Substitutions in a minibinder against a phosphate-binding protein

The starting design was a 63-residue minibinder that laid two helices against the phosphate ABC transporter substrate-binding protein of Robbsia andropogonis. All structures and binding effects described here were computed, and none was measured.

Target sequence: MAMQAGHADTDLVVVVAANSTVTQLDQDQVANIFLDRSASLPNGTTALPTDAPERSEVRDRFYIVLCGRSPAQMKAYWSRLIFTGRGKPPREAGSTDAVKNFVRTTPGGIGYLEASNVDSTVKVVLHLR

Starting binder sequence: NNEGMTEEEKEIKDEIFRIMLEIFYEMRQVYERLRREGRIEDARLIFRLMRIFHEFIQEFLAQ

This is the structural model for those sequences.
Amino acid sequence: MAMQAGHADTDLVVVVAANSTVTQLDQDQVANIFLDRSASLPNGTTALPTDAPERSEVRDRFYIVLCGRSPAQMKAYWSRLIFTGRGKPPREAGSTDAVKNFVRTTPGGIGYLEASNVDSTVKVVLHLR
Amino acid sequence: NNEGMTEEEKEIKDEIFRIMLEIFYEMRQVYERLRREGRIEDARLIFRLMRIFHEFIQEFLAQ
Repeated sequence: MAMQAGHADTDLVVVVAANSTVTQLDQDQVANIFLDRSASLPNGTTALPTDAPERSEVRDRFYIVLCGRSPAQMKAYWSRLIFTGRGKPPREAGSTDAVKNFVRTTPGGIGYLEASNVDSTVKVVLHLR
Repeated sequence: NNEGMTEEEKEIKDEIFRIMLEIFYEMRQVYERLRREGRIEDARLIFRLMRIFHEFIQEFLAQ
């Protein structure tokens, strides 16, 4: 059997602050956080998700991989959720550096980025593709 | 529809949607506050506006 090439530098990872006590999340836990179905990380801290810029390839791919939703489906999801009174979309960061800065400085901060952008200020808690 | 739209036109459409969603969220917060305060008639007015606005958002997304 041919071995699949290893993880690409463009694979998506979900990150928290390097000093967070959260070490691992599964895909359902991450989906619940980013879709505003869960208010907390496993360590009890309030989860504060951040999104990559709208129309970025990273953001579009994240939601397809995470929950099978296109950008249009995500827009419809949020309009419906607001109508029912159940919360709001994640705040949007303006860049990969802004995602890392938010995650590093905000208790409960959680974000996503390409694996090649990981540095020592953040910790990977889930690897997506 | 998006046929023939430039990248700048797509960005503007996305910005308009973002603004509409922010307004919608604030309408919801006003509705919830009026409900908590027992101002039911005022809450009904806002809810009617929210239903119309939600339909507008859905039409906007369908373009």

The site centered on a target helix bearing Lys75, Trp78, Ser79, Ile82 and Phe83. From the binder's first helix, Phe17, Leu21 and Phe24 lay along this surface, and Arg28 formed a hydrogen bond to the backbone of target Phe83. The binder's second helix gathered Phe47, Met50, Arg51 and His54 around that same phenylalanine. At the other end of the interface, binder Glu7, Glu11 and Asp14 formed salt bridges with Arg55 in a target loop. This design served as the initial baseline, and a mutant replaced the baseline only when it was predicted to bind better.

The first mutant, Ile57His, changed a second-helix residue that only grazed target Ser79. Put simply, the substitution was predicted to make the binder hold the target less tightly. No reliable bound arrangement emerged. The small original contact did not explain this, although a polar imidazole may have suited the local packing less well than isoleucine.

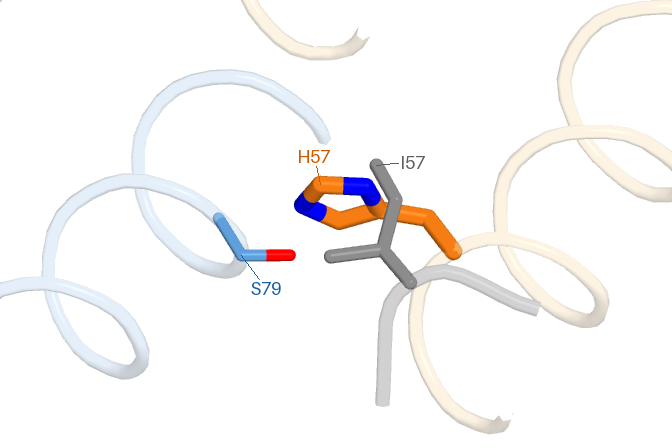
Ile57His beside target Ser79, with the old side chain in gray, the new one in orange and the target residue in blue. These views use one predicted model apiece and draw its polar contacts as dashes; the discussion ignores those that don't recur across predictions.

The next mutant combined Phe17Trp, Arg51Glu and His54Tyr. Phe17 had rested against target Lys75, Arg51 against Phe83, and His54 against Ser79 and Phe83. This variant was a stronger predicted binder and became the baseline. All three positions kept their partners, and Tyr54 also reached target Arg80. Larger aromatic rings may have covered more surface, and glutamate may have suited a site rich in basic residues, but the individual effects could not be separated.

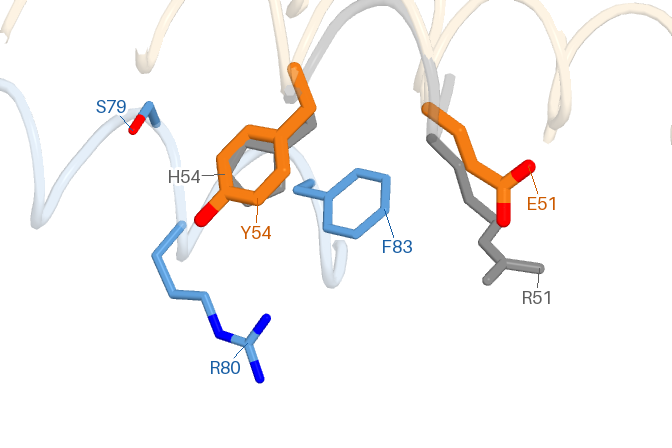
His54Tyr and Arg51Glu with target Ser79, Arg80 and Phe83.

Phe24Leu replaced a first-helix ring that now touched target Ser79, Ile82 and Phe83. In the model it favored binding, and it was carried forward. Leucine retained Ile82 and Phe83. Elsewhere, binder Trp17 gained a hydrogen bond to target Ser79, Arg18 formed a salt bridge with target Glu54, and Glu11 settled against target Arg55. Binder Gln58 lost its hydrogen bond to Ser79, and Arg28 its packing against Ile82 and Phe83. The smaller nonpolar side chain probably let the helices seat differently.

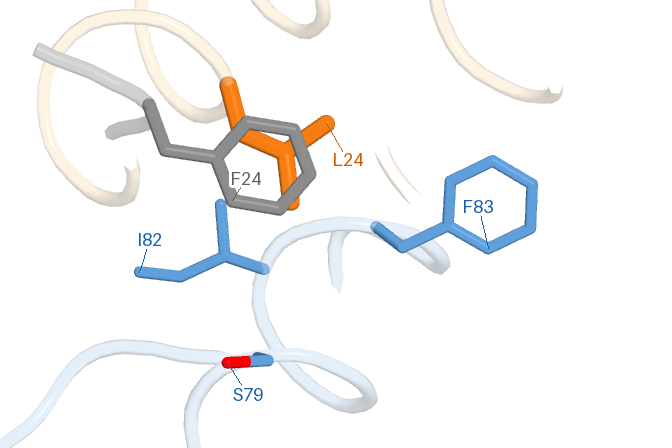
Phe24Leu with target Ser79, Ile82 and Phe83.

Leu21Tyr altered a first-helix residue nestled among target Trp78, Ser79, Ile82 and Pro89. As a result, predicted affinity fell sharply. Tyrosine touched the same residues, but binder Arg28 lost contact with target Thr84. This largely nonpolar hollow probably accommodated leucine more readily than a long ring tipped with a hydroxyl.

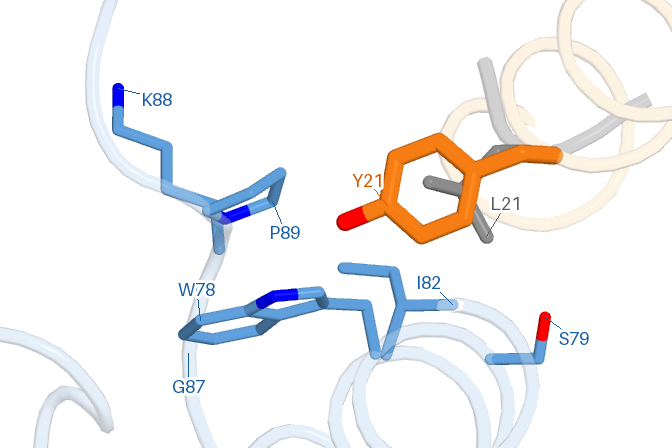
Leu21Tyr among target Trp78, Ser79, Ile82, Gly87, Lys88 and Pro89.

Leu21Asn, Leu24Asn and Tyr25His were then made together. Leu21 occupied that same hollow, Leu24 lay against target Ile82 and Phe83, and Tyr25 touched Ile82. For this mutant, computed affinity declined steeply, and the binder could not be placed with confidence. The likely cause was the exchange of a hydrophobic patch for polar groups that are costly to remove from water.

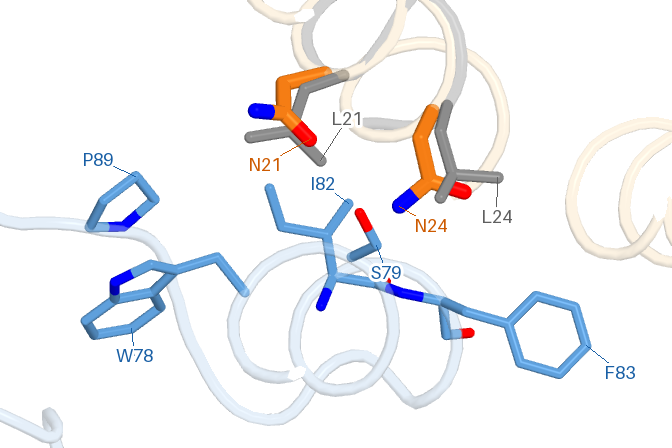
Leu21Asn and Leu24Asn, overlaid on the baseline pose, with target Trp78, Ser79, Ile82, Phe83 and Pro89.

Phe47His changed a second-helix ring that leaned on target Phe83. The mutant was predicted to stick about as tightly as before, and the baseline was kept. Histidine made only glancing contact with Phe83, which suggested that close packing from this position contributed little.

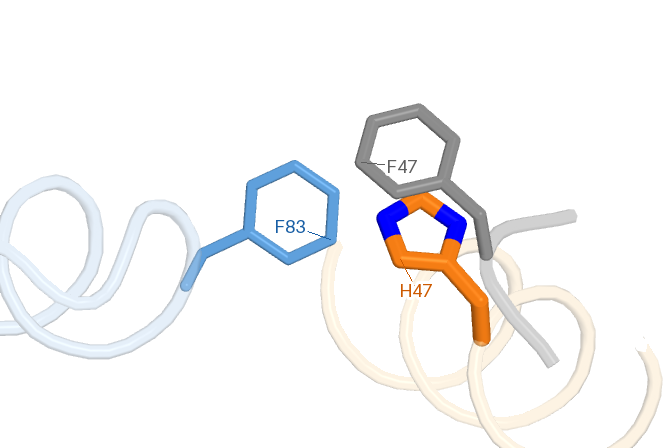
Phe47His beside target Phe83.

Tyr54His restored the original residue where tyrosine had covered target Ser79, Arg80 and Phe83. This variant was essentially no different from the baseline in predicted binding, and Tyr54 stayed. Histidine reached the same partners, including Arg80. Either ring therefore seemed adequate, making tyrosine a less likely source of the earlier triple mutant's gain.

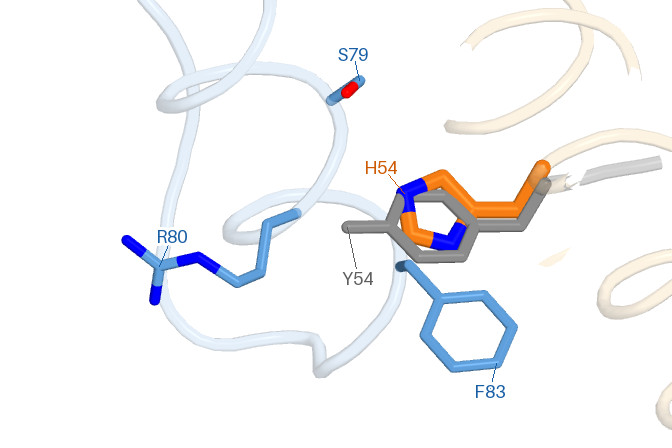
Tyr54His with target Ser79, Arg80 and Phe83.

Phe53Leu concerned a second-helix residue with no persistent target contact. The substitution proved favorable to modelled binding and joined the baseline. Leucine made no lasting contact either, so the interface offered no direct explanation. An adjustment of packing within the binder was one possibility.

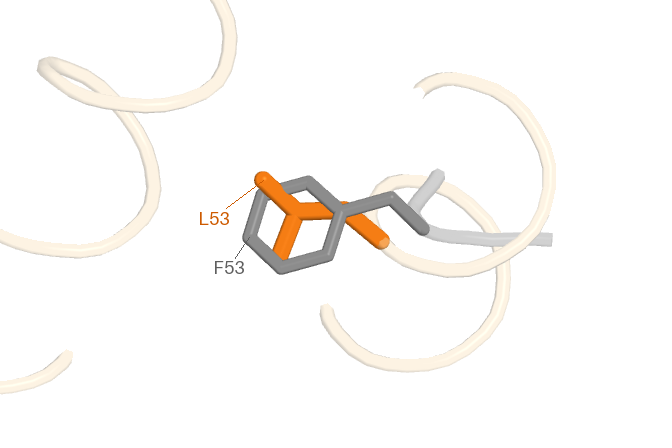
Phe53Leu, with no target residue near enough to be drawn.

Leu24Pro returned to the first-helix leucine lying against target Ile82 and Phe83. With this substitution, expected affinity decreased greatly, and no dependable complex was obtained. Proline lacks the amide hydrogen needed for a helical hydrogen bond, so it probably distorted the helix at the center of the interface.

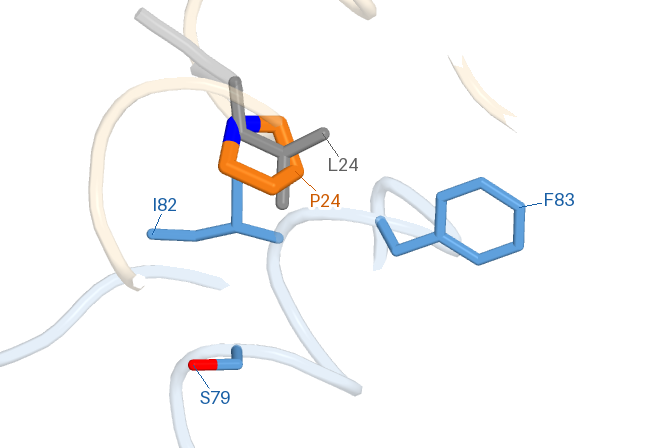
Leu24Pro, overlaid on the baseline pose, with target Ser79, Ile82 and Phe83.

Phe47His was tried again in the baseline containing Leu53, where Phe47 still rested on target Phe83. For this mutant, predicted affinity held roughly steady, and phenylalanine was retained. Histidine once more only brushed the target ring, supporting the view that this contact was dispensable.

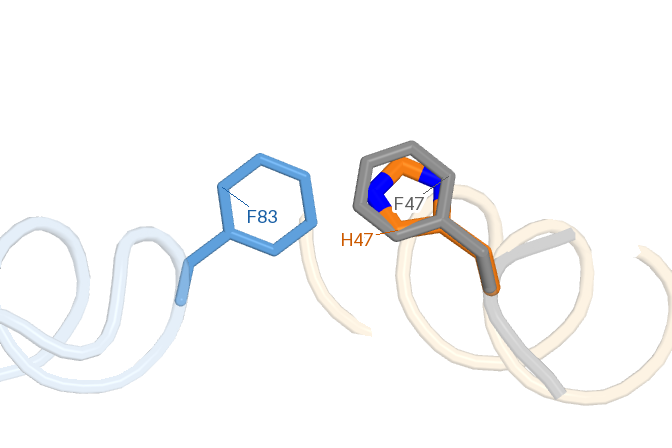
Phe47His in the Leu53 background, beside target Phe83.

Leu45Arg introduced a charge at a second-helix position that had no stable contact with the target. In short, the binder was expected to hold on much as before, and the substitution was not adopted. Arginine also found no regular partner on the target, and its charged tip could presumably remain in water.

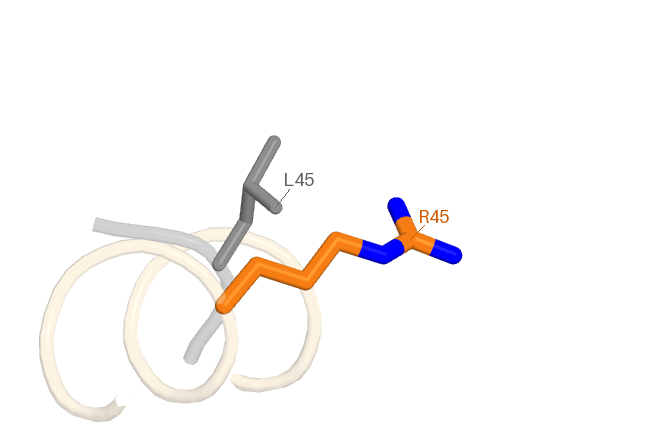
Leu45Arg, with no target residue close enough to appear.

Glu51Ser shortened a second-helix side chain that lay against target Phe83. The variant was about equal to the baseline in computed binding, so Glu51 remained. Serine still touched Phe83, suggesting that neither length nor negative charge was needed here. The earlier triple mutant might thus have benefited from Trp17 or from the removal of Arg51, although neither was tested alone.

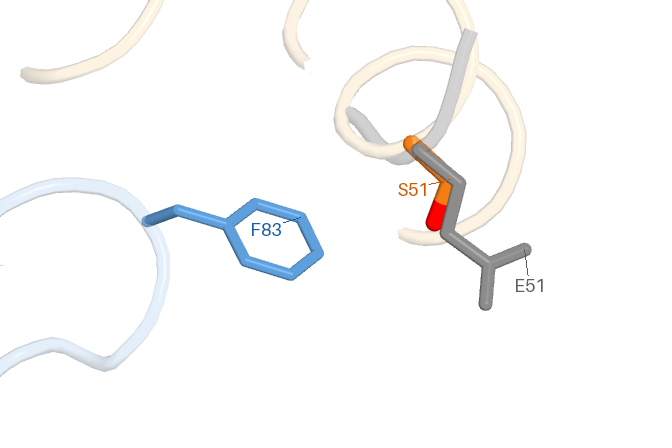
Glu51Ser beside target Phe83.

Glu11Asp, Leu24Met and Tyr25Ala were combined on the first helix. Glu11 had touched target Arg55, Leu24 had met Ile82 and Phe83, and Tyr25 had spanned Ile82 and Lys88. The combination was unfavorable to predicted binding. Asp11 formed a salt bridge with Arg55 and Met24 kept leucine's partners, while binder Lys10 and Trp17 gained contacts with target Arg55 and Trp78, respectively. Ala25, however, scarcely reached Ile82. Loss of the tyrosine ring may have outweighed these additions, though the other substitutions could also have contributed.

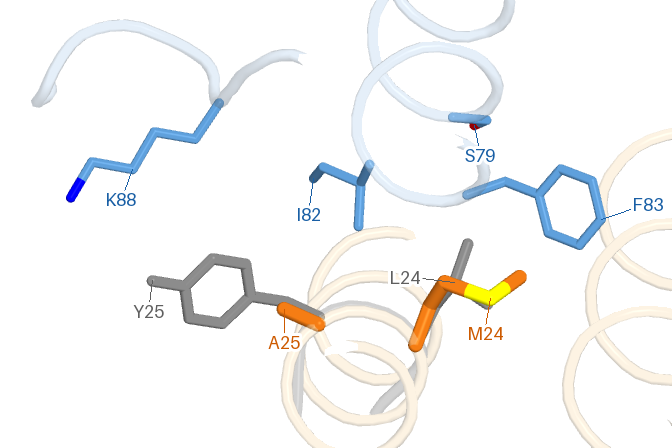
Leu24Met and Tyr25Ala with target Ser79, Ile82, Phe83 and Lys88.

A related mutant carried Glu7Val, Leu24Met and Tyr25Asn. Glu7 had only skimmed target Arg55, while Leu24 and Tyr25 together covered target Ile82, Phe83 and Lys88. As a result of these substitutions, modelled affinity decreased. Val7 had no consistent contact, Met24 retained Ile82 and Phe83, and Asn25 hardly met Ile82. Binder Leu21 also lost contact with target Trp78. This again suggested a role for the ring at position 25, but both mutants contained Met24, so the cause remained unresolved.

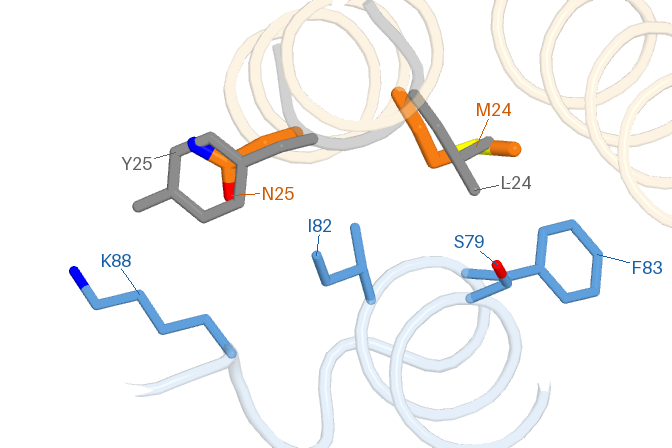
Leu24Met and Tyr25Asn with target Ser79, Ile82, Phe83 and Lys88.

Glu32Gln neutralized a first-helix residue in marginal contact with target Gly85. For this variant, predicted affinity declined. Glutamine kept the faint contact, and binder Arg28 even gained a hydrogen bond to the backbone of target Thr84, so the contacts did not account for the result. The negative charge may have been useful at longer range.

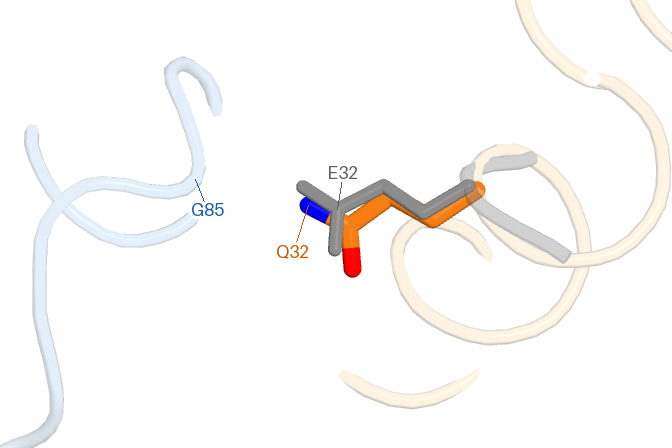
Glu32Gln beside target Gly85.

Leu24Trp enlarged the first-helix side chain facing target Ile82 and Phe83. Put simply, the binder was predicted to stick far less tightly. No trustworthy binding geometry was found. Given that leucine had also outperformed phenylalanine, the indole was probably too bulky for the available space.

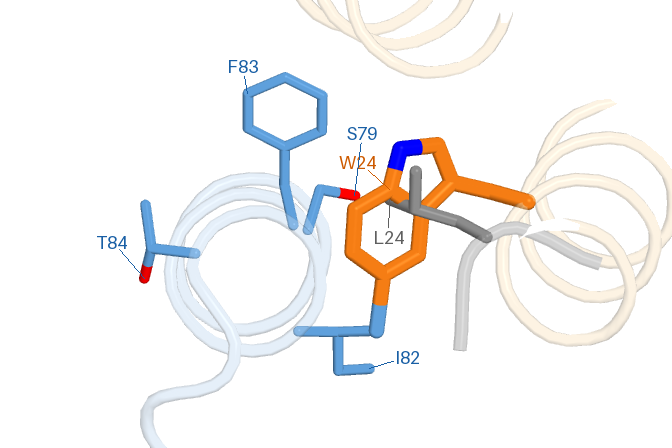
Leu24Trp with target Ser79, Ile82, Phe83 and Thr84.

Arg28Met replaced the first-helix arginine that hydrogen-bonded to the backbone of target Phe83 and lay over Thr84 and Gly85. This mutant was a much weaker predicted binder than the baseline. Methionine touched Phe83 and Gly85 but could not supply the hydrogen bond, and binder Leu21 lost contact with target Trp78. Backbone carbonyls at the end of a helix are good partners for a positively charged donor, so arginine probably acted as an anchor.

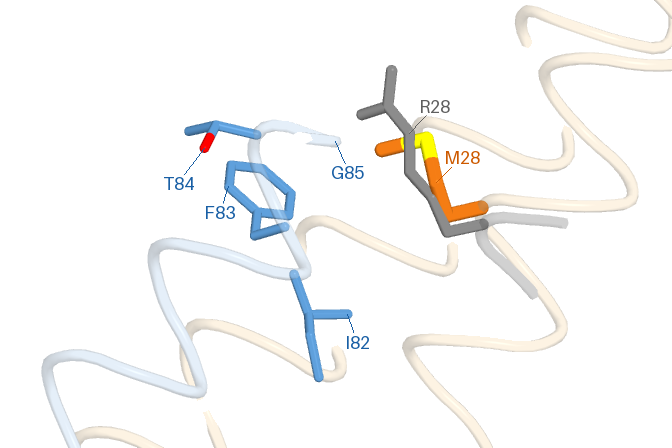
Arg28Met with target Ile82, Phe83, Thr84 and Gly85.

Asp14Tyr changed a first-helix residue that formed salt bridges with target Arg55 and Lys75 while sitting close to the like charge of target Glu54. On balance, the substitution was computed to be unfavorable to binding. Tyrosine lay against Glu54 and Lys75, but the salt bridges were gone. Their attraction had apparently been worth more than relief from the neighboring negative charge.

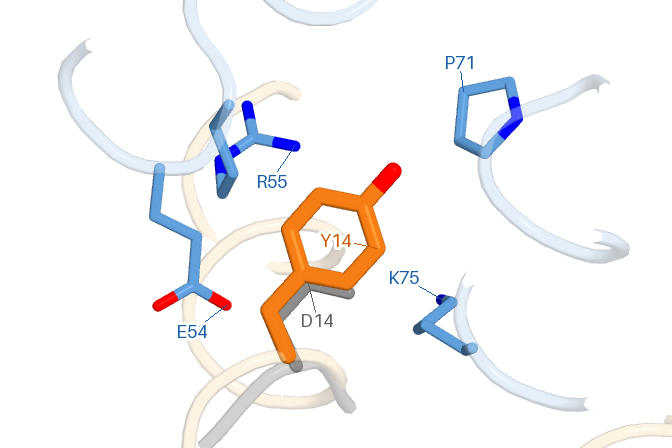
Asp14Tyr with target Glu54, Arg55, Pro71 and Lys75.

Leu24Asn, now made alone, exchanged the leucine against target Ile82 and Phe83 for an amide of similar size. As a result, predicted affinity dropped markedly, and the model gave no convincing placement of the binder. Size alone was evidently insufficient, probably because these nonpolar side chains offered the amide no hydrogen-bonding partner.

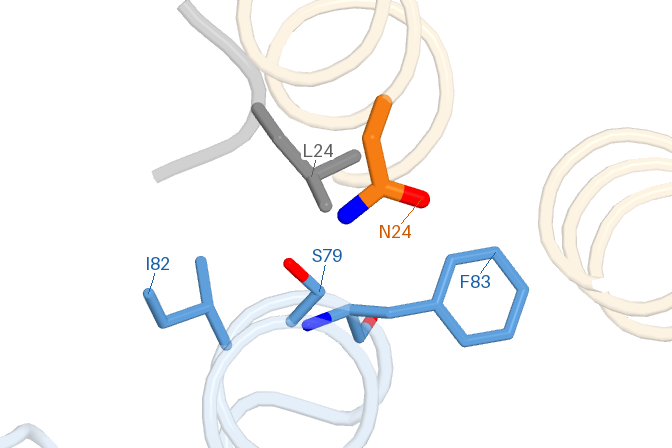
Leu24Asn with target Ser79, Ile82 and Phe83.

The best design carried Phe17Trp, Phe24Leu, Arg51Glu, Phe53Leu and His54Tyr. It was predicted to bind far better than the starting design, and its interface was modelled with confidence.

Final binder sequence: NNEGMTEEEKEIKDEIWRIMLEILYEMRQVYERLRREGRIEDARLIFRLMEILYEFIQEFLAQ

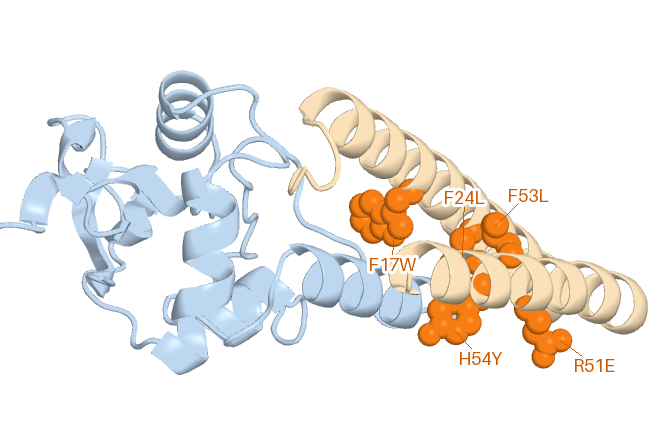
The final complex, with the target in pale blue, the binder in pale orange and side chains that differ from the start as orange spheres.

Overall, the predictions favored a binder whose first helix covered target Trp78, Ser79, Ile82 and Phe83 with medium-sized aliphatic side chains. Leucine was the best residue tried at both binder positions 21 and 24. Polar anchors flanked this patch, with binder Arg28 bonding to the backbone of target Phe83 and binder Asp14 pairing with target Arg55 and Lys75. Glutamate was preferred to glutamine at binder position 32, and leucine to phenylalanine at 53, despite little or no direct contact. Large aromatics at 17 and 25 were supported only by combined substitutions, while second-helix positions 45, 47, 51 and 54 tolerated the alternatives tried. The predictions argued against tyrosine at 21, against aromatics, asparagine or proline at 24, against histidine at 57, and against trading the charged anchors at 14 and 28 for packing alone.